Designing a nanobody against ribosomal protein bS6

The target is bacterial small ribosomal subunit protein bS6: MRKPYEMVFILRPDLDEAQVRAAVERVTARIVERGGEVRSTEPWGKRRLAYPIRKHREGYYVLVRFDLDGQRVQDLKSAVALHEEVIRFLVCEAVPVQAPEAPAPVAAEAVPAGGGEAGC

The starting nanobody, numbered sequentially rather than by an antibody scheme: QVQLVESGGGLVQAGGSLRLSCAASGRTLDNYTVGWFRQAPGKEREIVGAIFIFVDMTYYADSVRGRVTISRDYAQNTVYLQMNSLKPEDTAVYYCAAGRLLFSRGRRRPSLYDYWGQGTQVTVSS

Predicted complex (target, then binder):
Amino acid sequence: MRKPYEMVFILRPDLDEAQVRAAVERVTARIVERGGEVRSTEPWGKRRLAYPIRKHREGYYVLVRFDLDGQRVQDLKSAVALHEEVIRFLVCEAVPVQAPEAPAPVAAEAVPAGGGEAGC
Amino acid sequence: QVQLVESGGGLVQAGGSLRLSCAASGRTLDNYTVGWFRQAPGKEREIVGAIFIFVDMTYYADSVRGRVTISRDYAQNTVYLQMNSLKPEDTAVYYCAAGRLLFSRGRRRPSLYDYWGQGTQVTVSS
Repeated sequence: MRKPYEMVFILRPDLDEAQVRAAVERVTARIVERGGEVRSTEPWGKRRLAYPIRKHREGYYVLVRFDLDGQRVQDLKSAVALHEEVIRFLVCEAVPVQAPEAPAPVAAEAVPAGGGEAGC
Repeated sequence: QVQLVESGGGLVQAGGSLRLSCAASGRTLDNYTVGWFRQAPGKEREIVGAIFIFVDMTYYADSVRGRVTISRDYAQNTVYLQMNSLKPEDTAVYYCAAGRLLFSRGRRRPSLYDYWGQGTQVTVSS
């Protein structure tokens, strides 16, 4: 059964703009290869990581909204995990849009929460 | 499975401050959204705010914006709710909850949070 999903993936910070675009195309192709449909791709640019991922303190964040058969999601995750340019990712089933919420988009009102412990 | 334990509740005078903690065990919160909810007597549970840990972003309900801050301690797997300029209408049981939410949609819906703490009472006297 085809369901809505969202993925955030983080690309290595040492990529230039062309390399970032190519990486986004490669990662999103894994969705289409599995019969999925990409609804939107939203690059968020280079951002500080919520916590250091080994050597990196920042990365390029990309949000993808897509539809995919739920039985294919584990295979998609396995494929995305093989991309060396992706330092981390998360796939979640999307919350259905039923009623408009007050605009509090993650990017517009959310600030990087680097104000917790200083040791991030 | 994630277990959540709130602490830091208590009695405080209006205008005061209080810091609540939500300590997690079982799994790291790295891939979760943690929401703070509150429930006053005779009212429905309402969101106070949330932290989307994977993307390091926060959300605050309008009723508390400017008076609360949500933060995290990765080393102790703990999320905090700092509340300032407290008012008697802030009196409630406060709960933390963790769910697999990547975006702000549904952040207000308790049914989308898989794990809940037991709650901690906050009482603000006049």

All structures and binding outcomes here come from computation, not from experiment.

1. Q: Binder T58, in CDR2, only grazes target E109, A110 and V111. What does T58V do? A: The ranking is essentially unchanged, and the starting design remains the baseline. The pose shifts, and valine rests against target V111 and A113, forming a backbone hydrogen bond with V111. Binder F103 meanwhile loses target L63, so the gains and the loss may cancel.

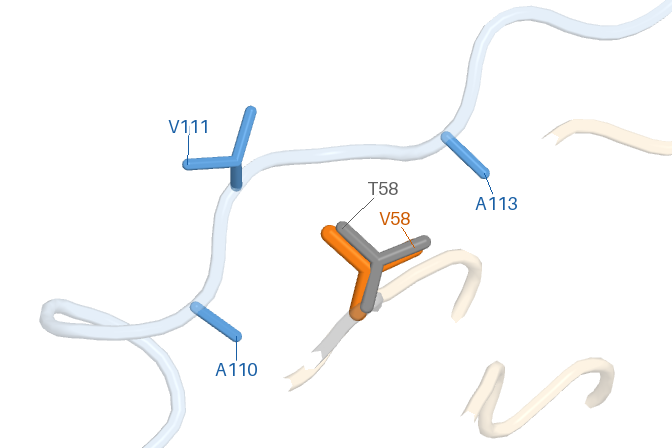
T58V near target A110, V111 and A113, with the old side chain in gray, the new one in orange and target residues in blue. These views use one predicted model apiece and draw its polar contacts as dashes; the discussion ignores those that don't recur across predictions.

2. Q: Binder L101, in CDR3, makes faint contact with target V95. How does L101F fare? A: It ranks higher and becomes the baseline. In a shifted pose, the ring only brushes target C92 and E93, while binder L102 loses target M7. These contacts do not explain the gain, though the larger side chain may help shape the loop.

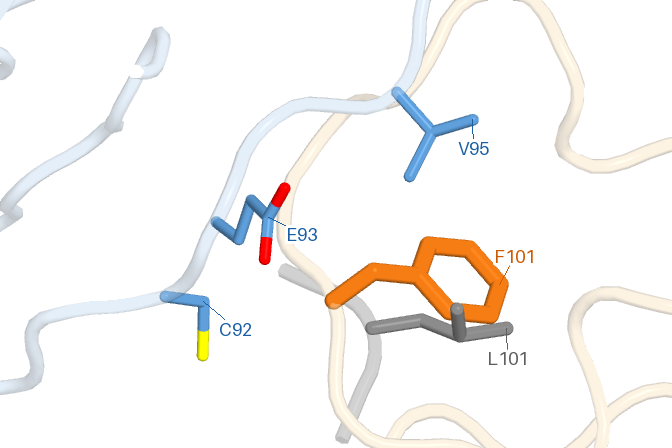
L101F beside target C92, E93 and V95.

3. Q: In CDR3, binder R107 has no lasting target contact, while R109 hydrogen-bonds to the backbone of target P96 and lies against Q98. What follows from R107A/R109E? A: The calculation strongly disfavors the pair and cannot place the binder reliably. Removing two positive charges and adding a negative one may suit the target's glutamate-bearing tail poorly, and the R109 hydrogen bond is probably lost. Neither mutation can be blamed individually.

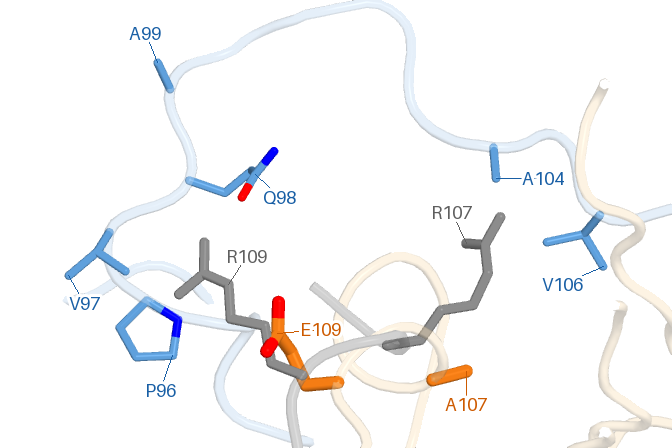
R107A/R109E with target P96, V97, Q98 and A99.

4. Q: Binder F54, in CDR2, sits against target V8, I10, R88, F89 and L90, while G106, in CDR3, skims V95 and V97. What is the effect of F54V/G106K? A: Predicted binding is much weaker, and no dependable pose emerges. Valine is probably too small to cover the largely hydrophobic strand surface beneath F54, but the lysine could also contribute.

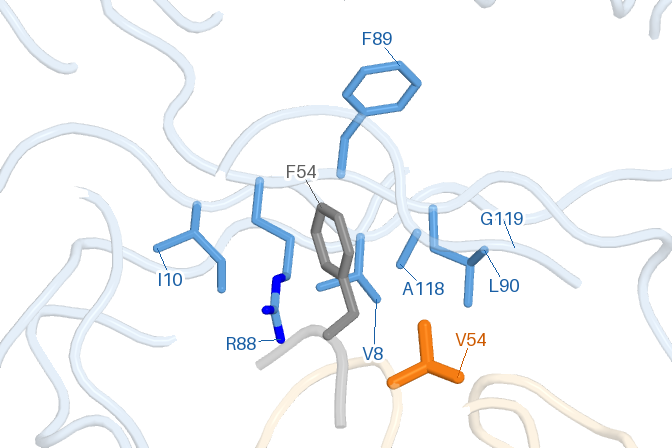
F54V with target V8, I10, R88, F89 and L90.

5. Q: Binder Y59, also in CDR2, makes no consistent target contact. What happens with F54E/Y59L, which changes it along with the ring that covers target V8, I10 and R88 through L90? A: The design ranks far lower, and its placement is uncertain. A charged carboxylate on that nonpolar patch is the likelier cause, although this step cannot separate the mutations.

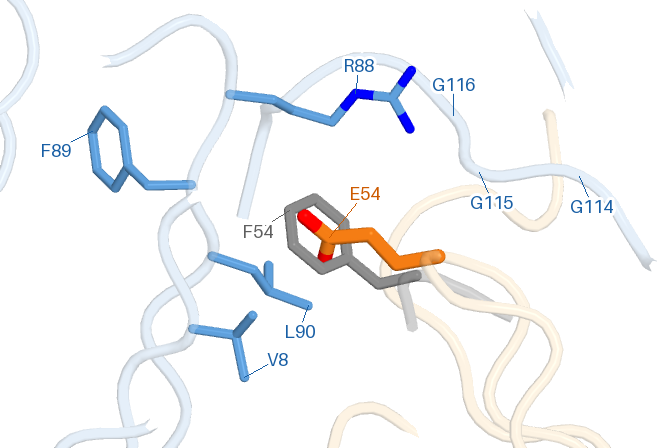
F54E, laid onto the earlier design's pose, near target V8, R88, F89 and L90.

6. Q: Binder F52, in CDR2, has no stable target contact, and G106 lightly touches target V95 and V97. How does F52I/G106P compare? A: Predicted affinity is higher, and both mutations join L101F in the baseline. Neither new residue holds a contact, but the pose moves and the backbone of binder F103 gains a hydrogen bond to target E6. Binder V55 loses its backbone hydrogen bond to target R47, and L102 leaves target V8. Proline may stiffen CDR3, or isoleucine may reseat CDR2; the credit cannot be divided.

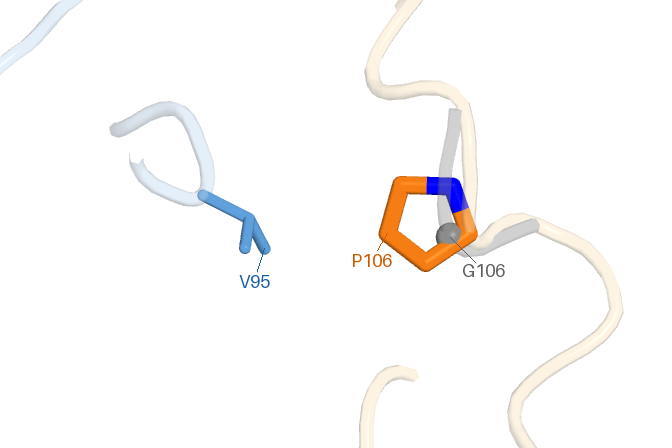
G106P near target V95, with the old binder laid onto the new pose.

7. Q: Binder R100, in CDR3, lies near target K77, another positive charge. What does R100P bring? A: It is expected to hurt greatly. The pose changes, and proline makes no persistent contact. Any relief from charge repulsion is apparently outweighed, perhaps because proline restricts the backbone and removes its amide hydrogen just ahead of the contact residues of CDR3.

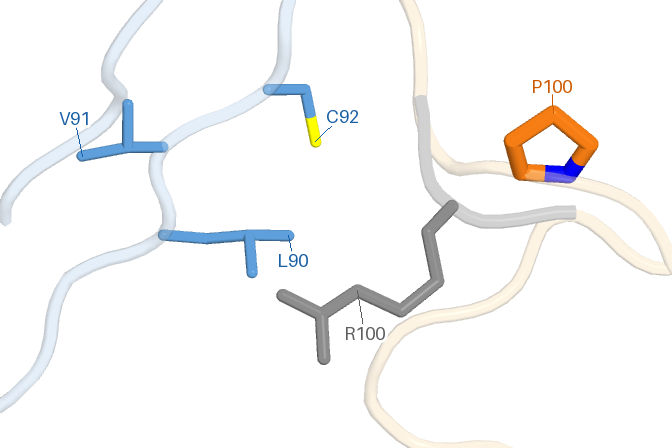
R100P with target L90, V91 and C92.

8. Q: Binder M57, in CDR2, leans on target W44. How does M57S rank? A: About level with the baseline, which is kept. Serine makes no regular contact, and in the adjusted pose binder L102 loses target L90. Binder S104, however, gains a backbone hydrogen bond to target E6 and contact with A94. The methionine contact seems dispensable, or is compensated by these gains.

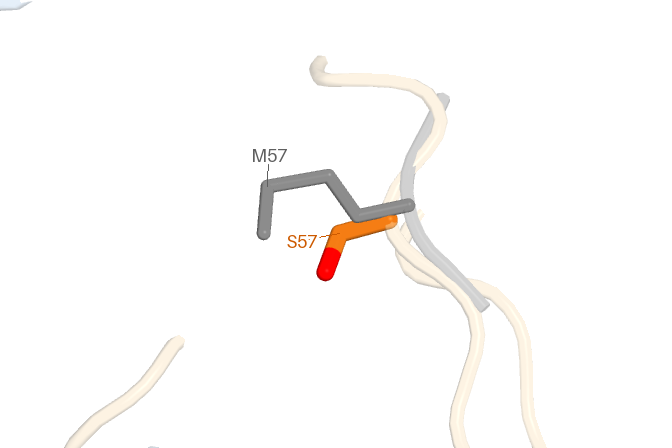
M57S, with the old binder laid onto the new pose and no target residue close enough to draw.

9. Q: Binder L102, in CDR3, nestles against target E6, L90 and C92. What comes of L102V? A: Predicted binding is weaker. Valine keeps E6 and C92 but misses L90 as the pose shifts, while binder N31 gains a hydrogen bond to target R88. The shorter, beta-branched side chain may fit less well. Losing L90 is unlikely to be the whole reason, since step 8 lost it without a net penalty.

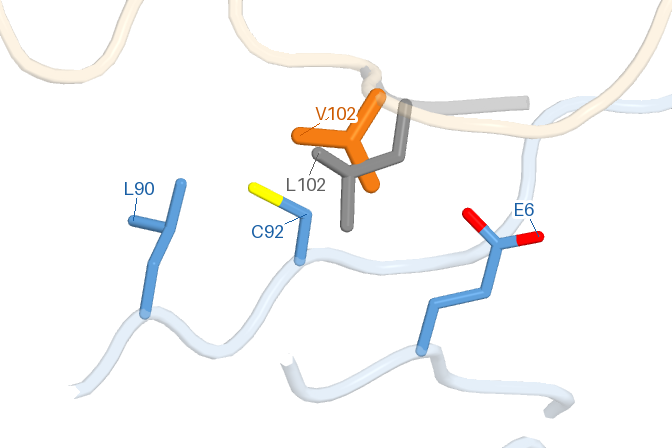
L102V with target E6, L90 and C92, the old binder laid onto the new pose.

10. Q: Binder F54 still covers target V8, I10, R88, F89 and L90. What does F54E do by itself? A: Predicted affinity is far lower, with no trustworthy pose. This mutation therefore needs no help from Y59L to do damage. Even with target R88 nearby, glutamate probably cannot repay the cost of burying a charge and giving up the ring's hydrophobic contact.

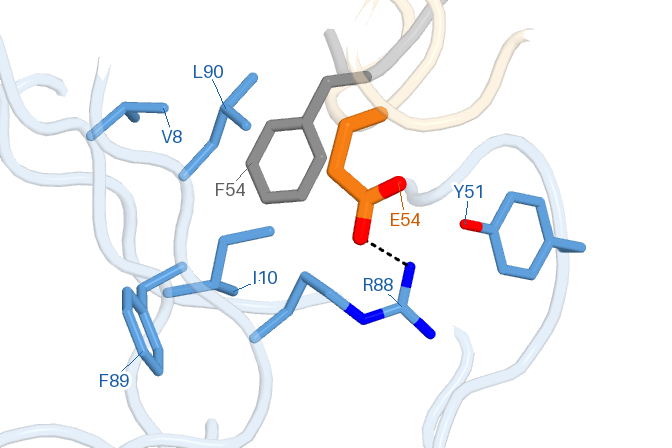
F54E with target V8, I10, R88, F89 and L90.

11. Q: F54Y/R100P adds a hydroxyl to the binder ring on the target's V8 and L90 patch, and replaces the arginine near target K77. How does the pair fare? A: It ranks much lower, and the binder finds no convincing position. R100P alone was already heavily disfavored, so this says little about whether tyrosine is tolerated at 54.

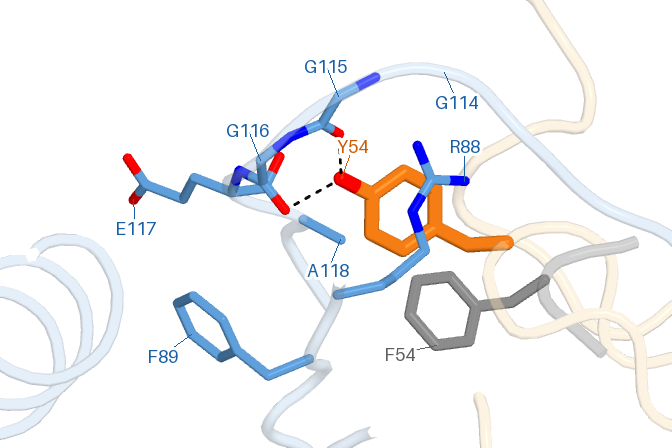
F54Y with target R88, F89 and the stretch from G114 to A118.

12. Q: Binder S104, in CDR3, just reaches target E6, A94 and V95. What is the result of S104K? A: The calculation disfavors it. The pose moves, and lysine lies against target A94 and V95 without forming a salt bridge to E6. A long, charged side chain may be a poor match for these small nonpolar neighbors.

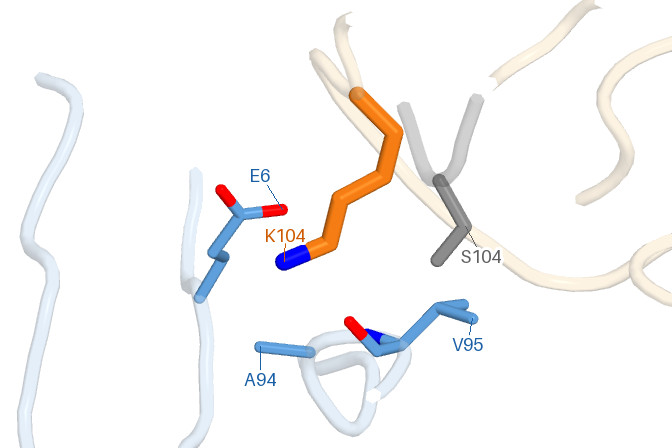
S104K beside target E6, A94 and V95.

13. Q: What happens when binder L102, seated against target E6, L90 and C92, undergoes L102Y? A: Predicted binding is far weaker, and the model settles on no credible pose. Tyrosine may be too bulky or too polar here. Together with the valine result, this suggests a site suited to leucine's size and shape.

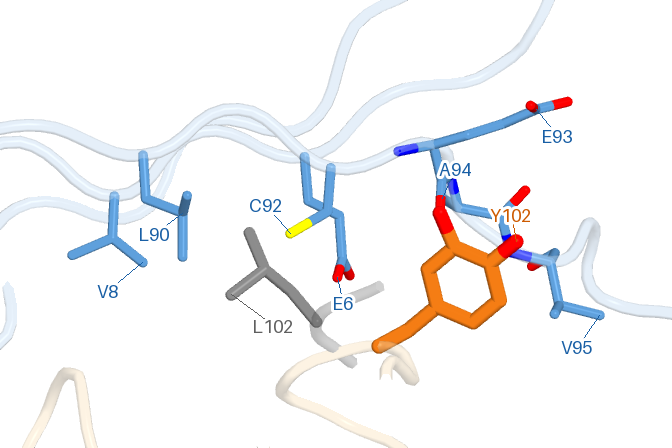
L102Y among target E6, V8, L90 and C92.

14. Q: Binder T58 now has only a glancing contact with target E117. How does T58L compare? A: The ranking hardly moves, and the baseline keeps threonine. Leucine finds no lasting partner, although binder N31 gains a hydrogen bond to target R88 in the shifted pose. As with T58V, added hydrophobicity brings no predicted benefit, probably because the position is peripheral.

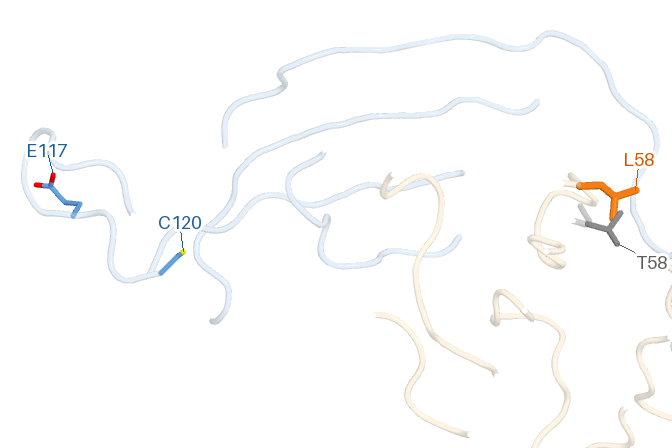
T58L near target E117 and C120.

15. Q: Binder F103, in CDR3, rests its ring on target W44 and L63 and hydrogen-bonds to E6 through its backbone. What does F103G do? A: It is expected to hurt severely. The backbone bond survives a change of pose, but the W44 and L63 contacts vanish. The ring's hydrophobic contact thus appears important, and glycine may also loosen the loop.

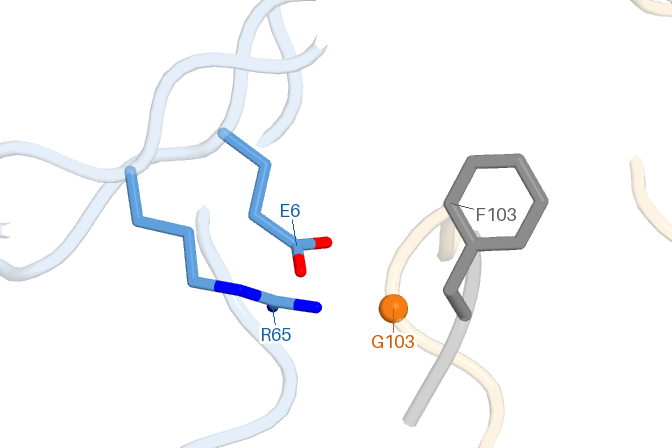
F103G with target E6 and R65, the old binder laid onto the new pose.

16. Q: Binder D30, in CDR1, touches target Y51, and F54 spans V8, I10, R88, F89 and L90. What follows from D30M/F54V? A: The design ranks far lower. Methionine keeps Y51, but valine retains only L90, and binder framework residue Y74 loses target A50 as the pose shifts. The reduced coverage points toward F54V, which also appeared in step 4, although it is not isolated in either step.

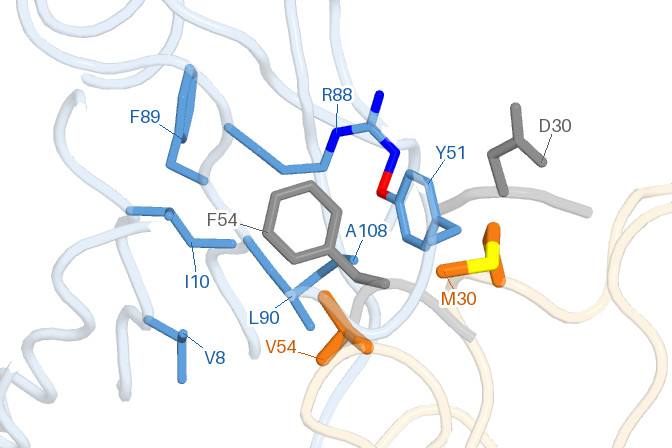
D30M/F54V with target V8, I10, Y51, R88, F89 and L90.

17. Q: Binder F101 makes only slight contact with target C92. What is the effect of F101A? A: Predicted affinity is lower. Alanine still grazes C92, but its neighbors rearrange. Binder L102 trades target L90 and C92 for A94, and F103 trades target W44 for L90. Since phenylalanine also outranked leucine here, its bulk may help hold those neighbors in place.

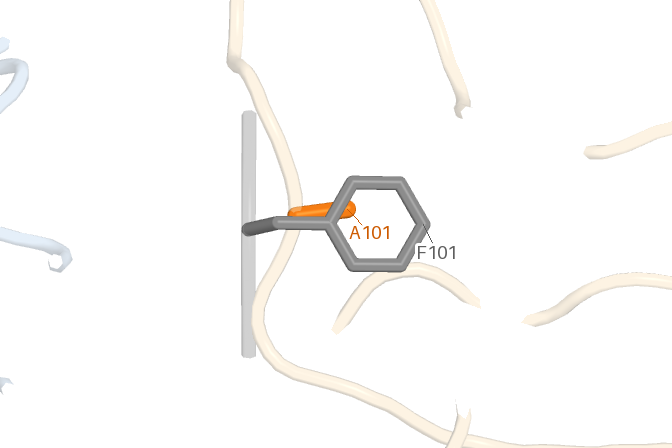
F101A, with the old binder laid onto the new pose and no target residue close enough to draw.

18. Q: Binder R105, in CDR3, is only in marginal contact with target E101. How does R105W fare? A: The calculation favors it, and it enters the baseline. Tryptophan hydrogen-bonds to the backbone of target E93 and lies against A94 and V95. The pose shifts, and the backbone of binder S104 gains a hydrogen bond to target E6. The indole probably suits this spot because it offers both a broad nonpolar face and a hydrogen-bond donor.

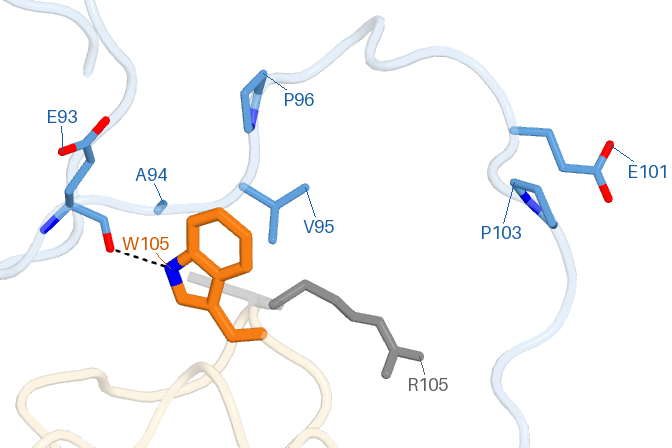
R105W with target E93, A94, V95 and E101.

The best design overall carries F52I/L101F/R105W/G106P, ranks far higher than the start and has a confidently predicted interface: QVQLVESGGGLVQAGGSLRLSCAASGRTLDNYTVGWFRQAPGKEREIVGAIIIFVDMTYYADSVRGRVTISRDYAQNTVYLQMNSLKPEDTAVYYCAAGRFLFSWPRRRPSLYDYWGQGTQVTVSS

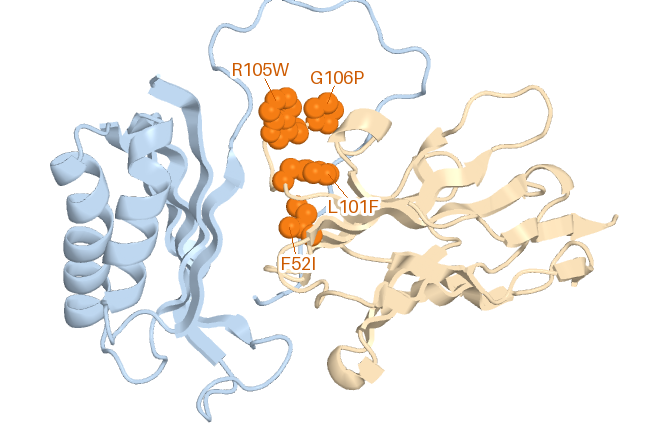
The final complex, with the target in pale blue, the binder in pale orange and the side chains that differ from the start as orange spheres.

The predictions favor a binder that covers the hydrophobic face of the bS6 strands. Keep phenylalanine at binder position 54, over target V8, I10 and R88 through L90, and at 103, over W44 and L63. Leucine at 102, beside target E6 and C92, is preferred to valine or tyrosine. Tryptophan at 105 adds contact along target E93 to V95, while the backbones of binder 103 and 104 hydrogen-bond to E6.

The calculations also favor phenylalanine at binder 101 and the pairing of I52 with P106, probably for their effects on loop shape. Positions 57 and 58 tolerate the changes tried, without predicted gain. Avoid glutamate at 54, proline at 100, alanine at 101, glycine at 103, lysine at 104 and the R107A/R109E pair. Valine at 54 is also suspect, although it was tried only in combination.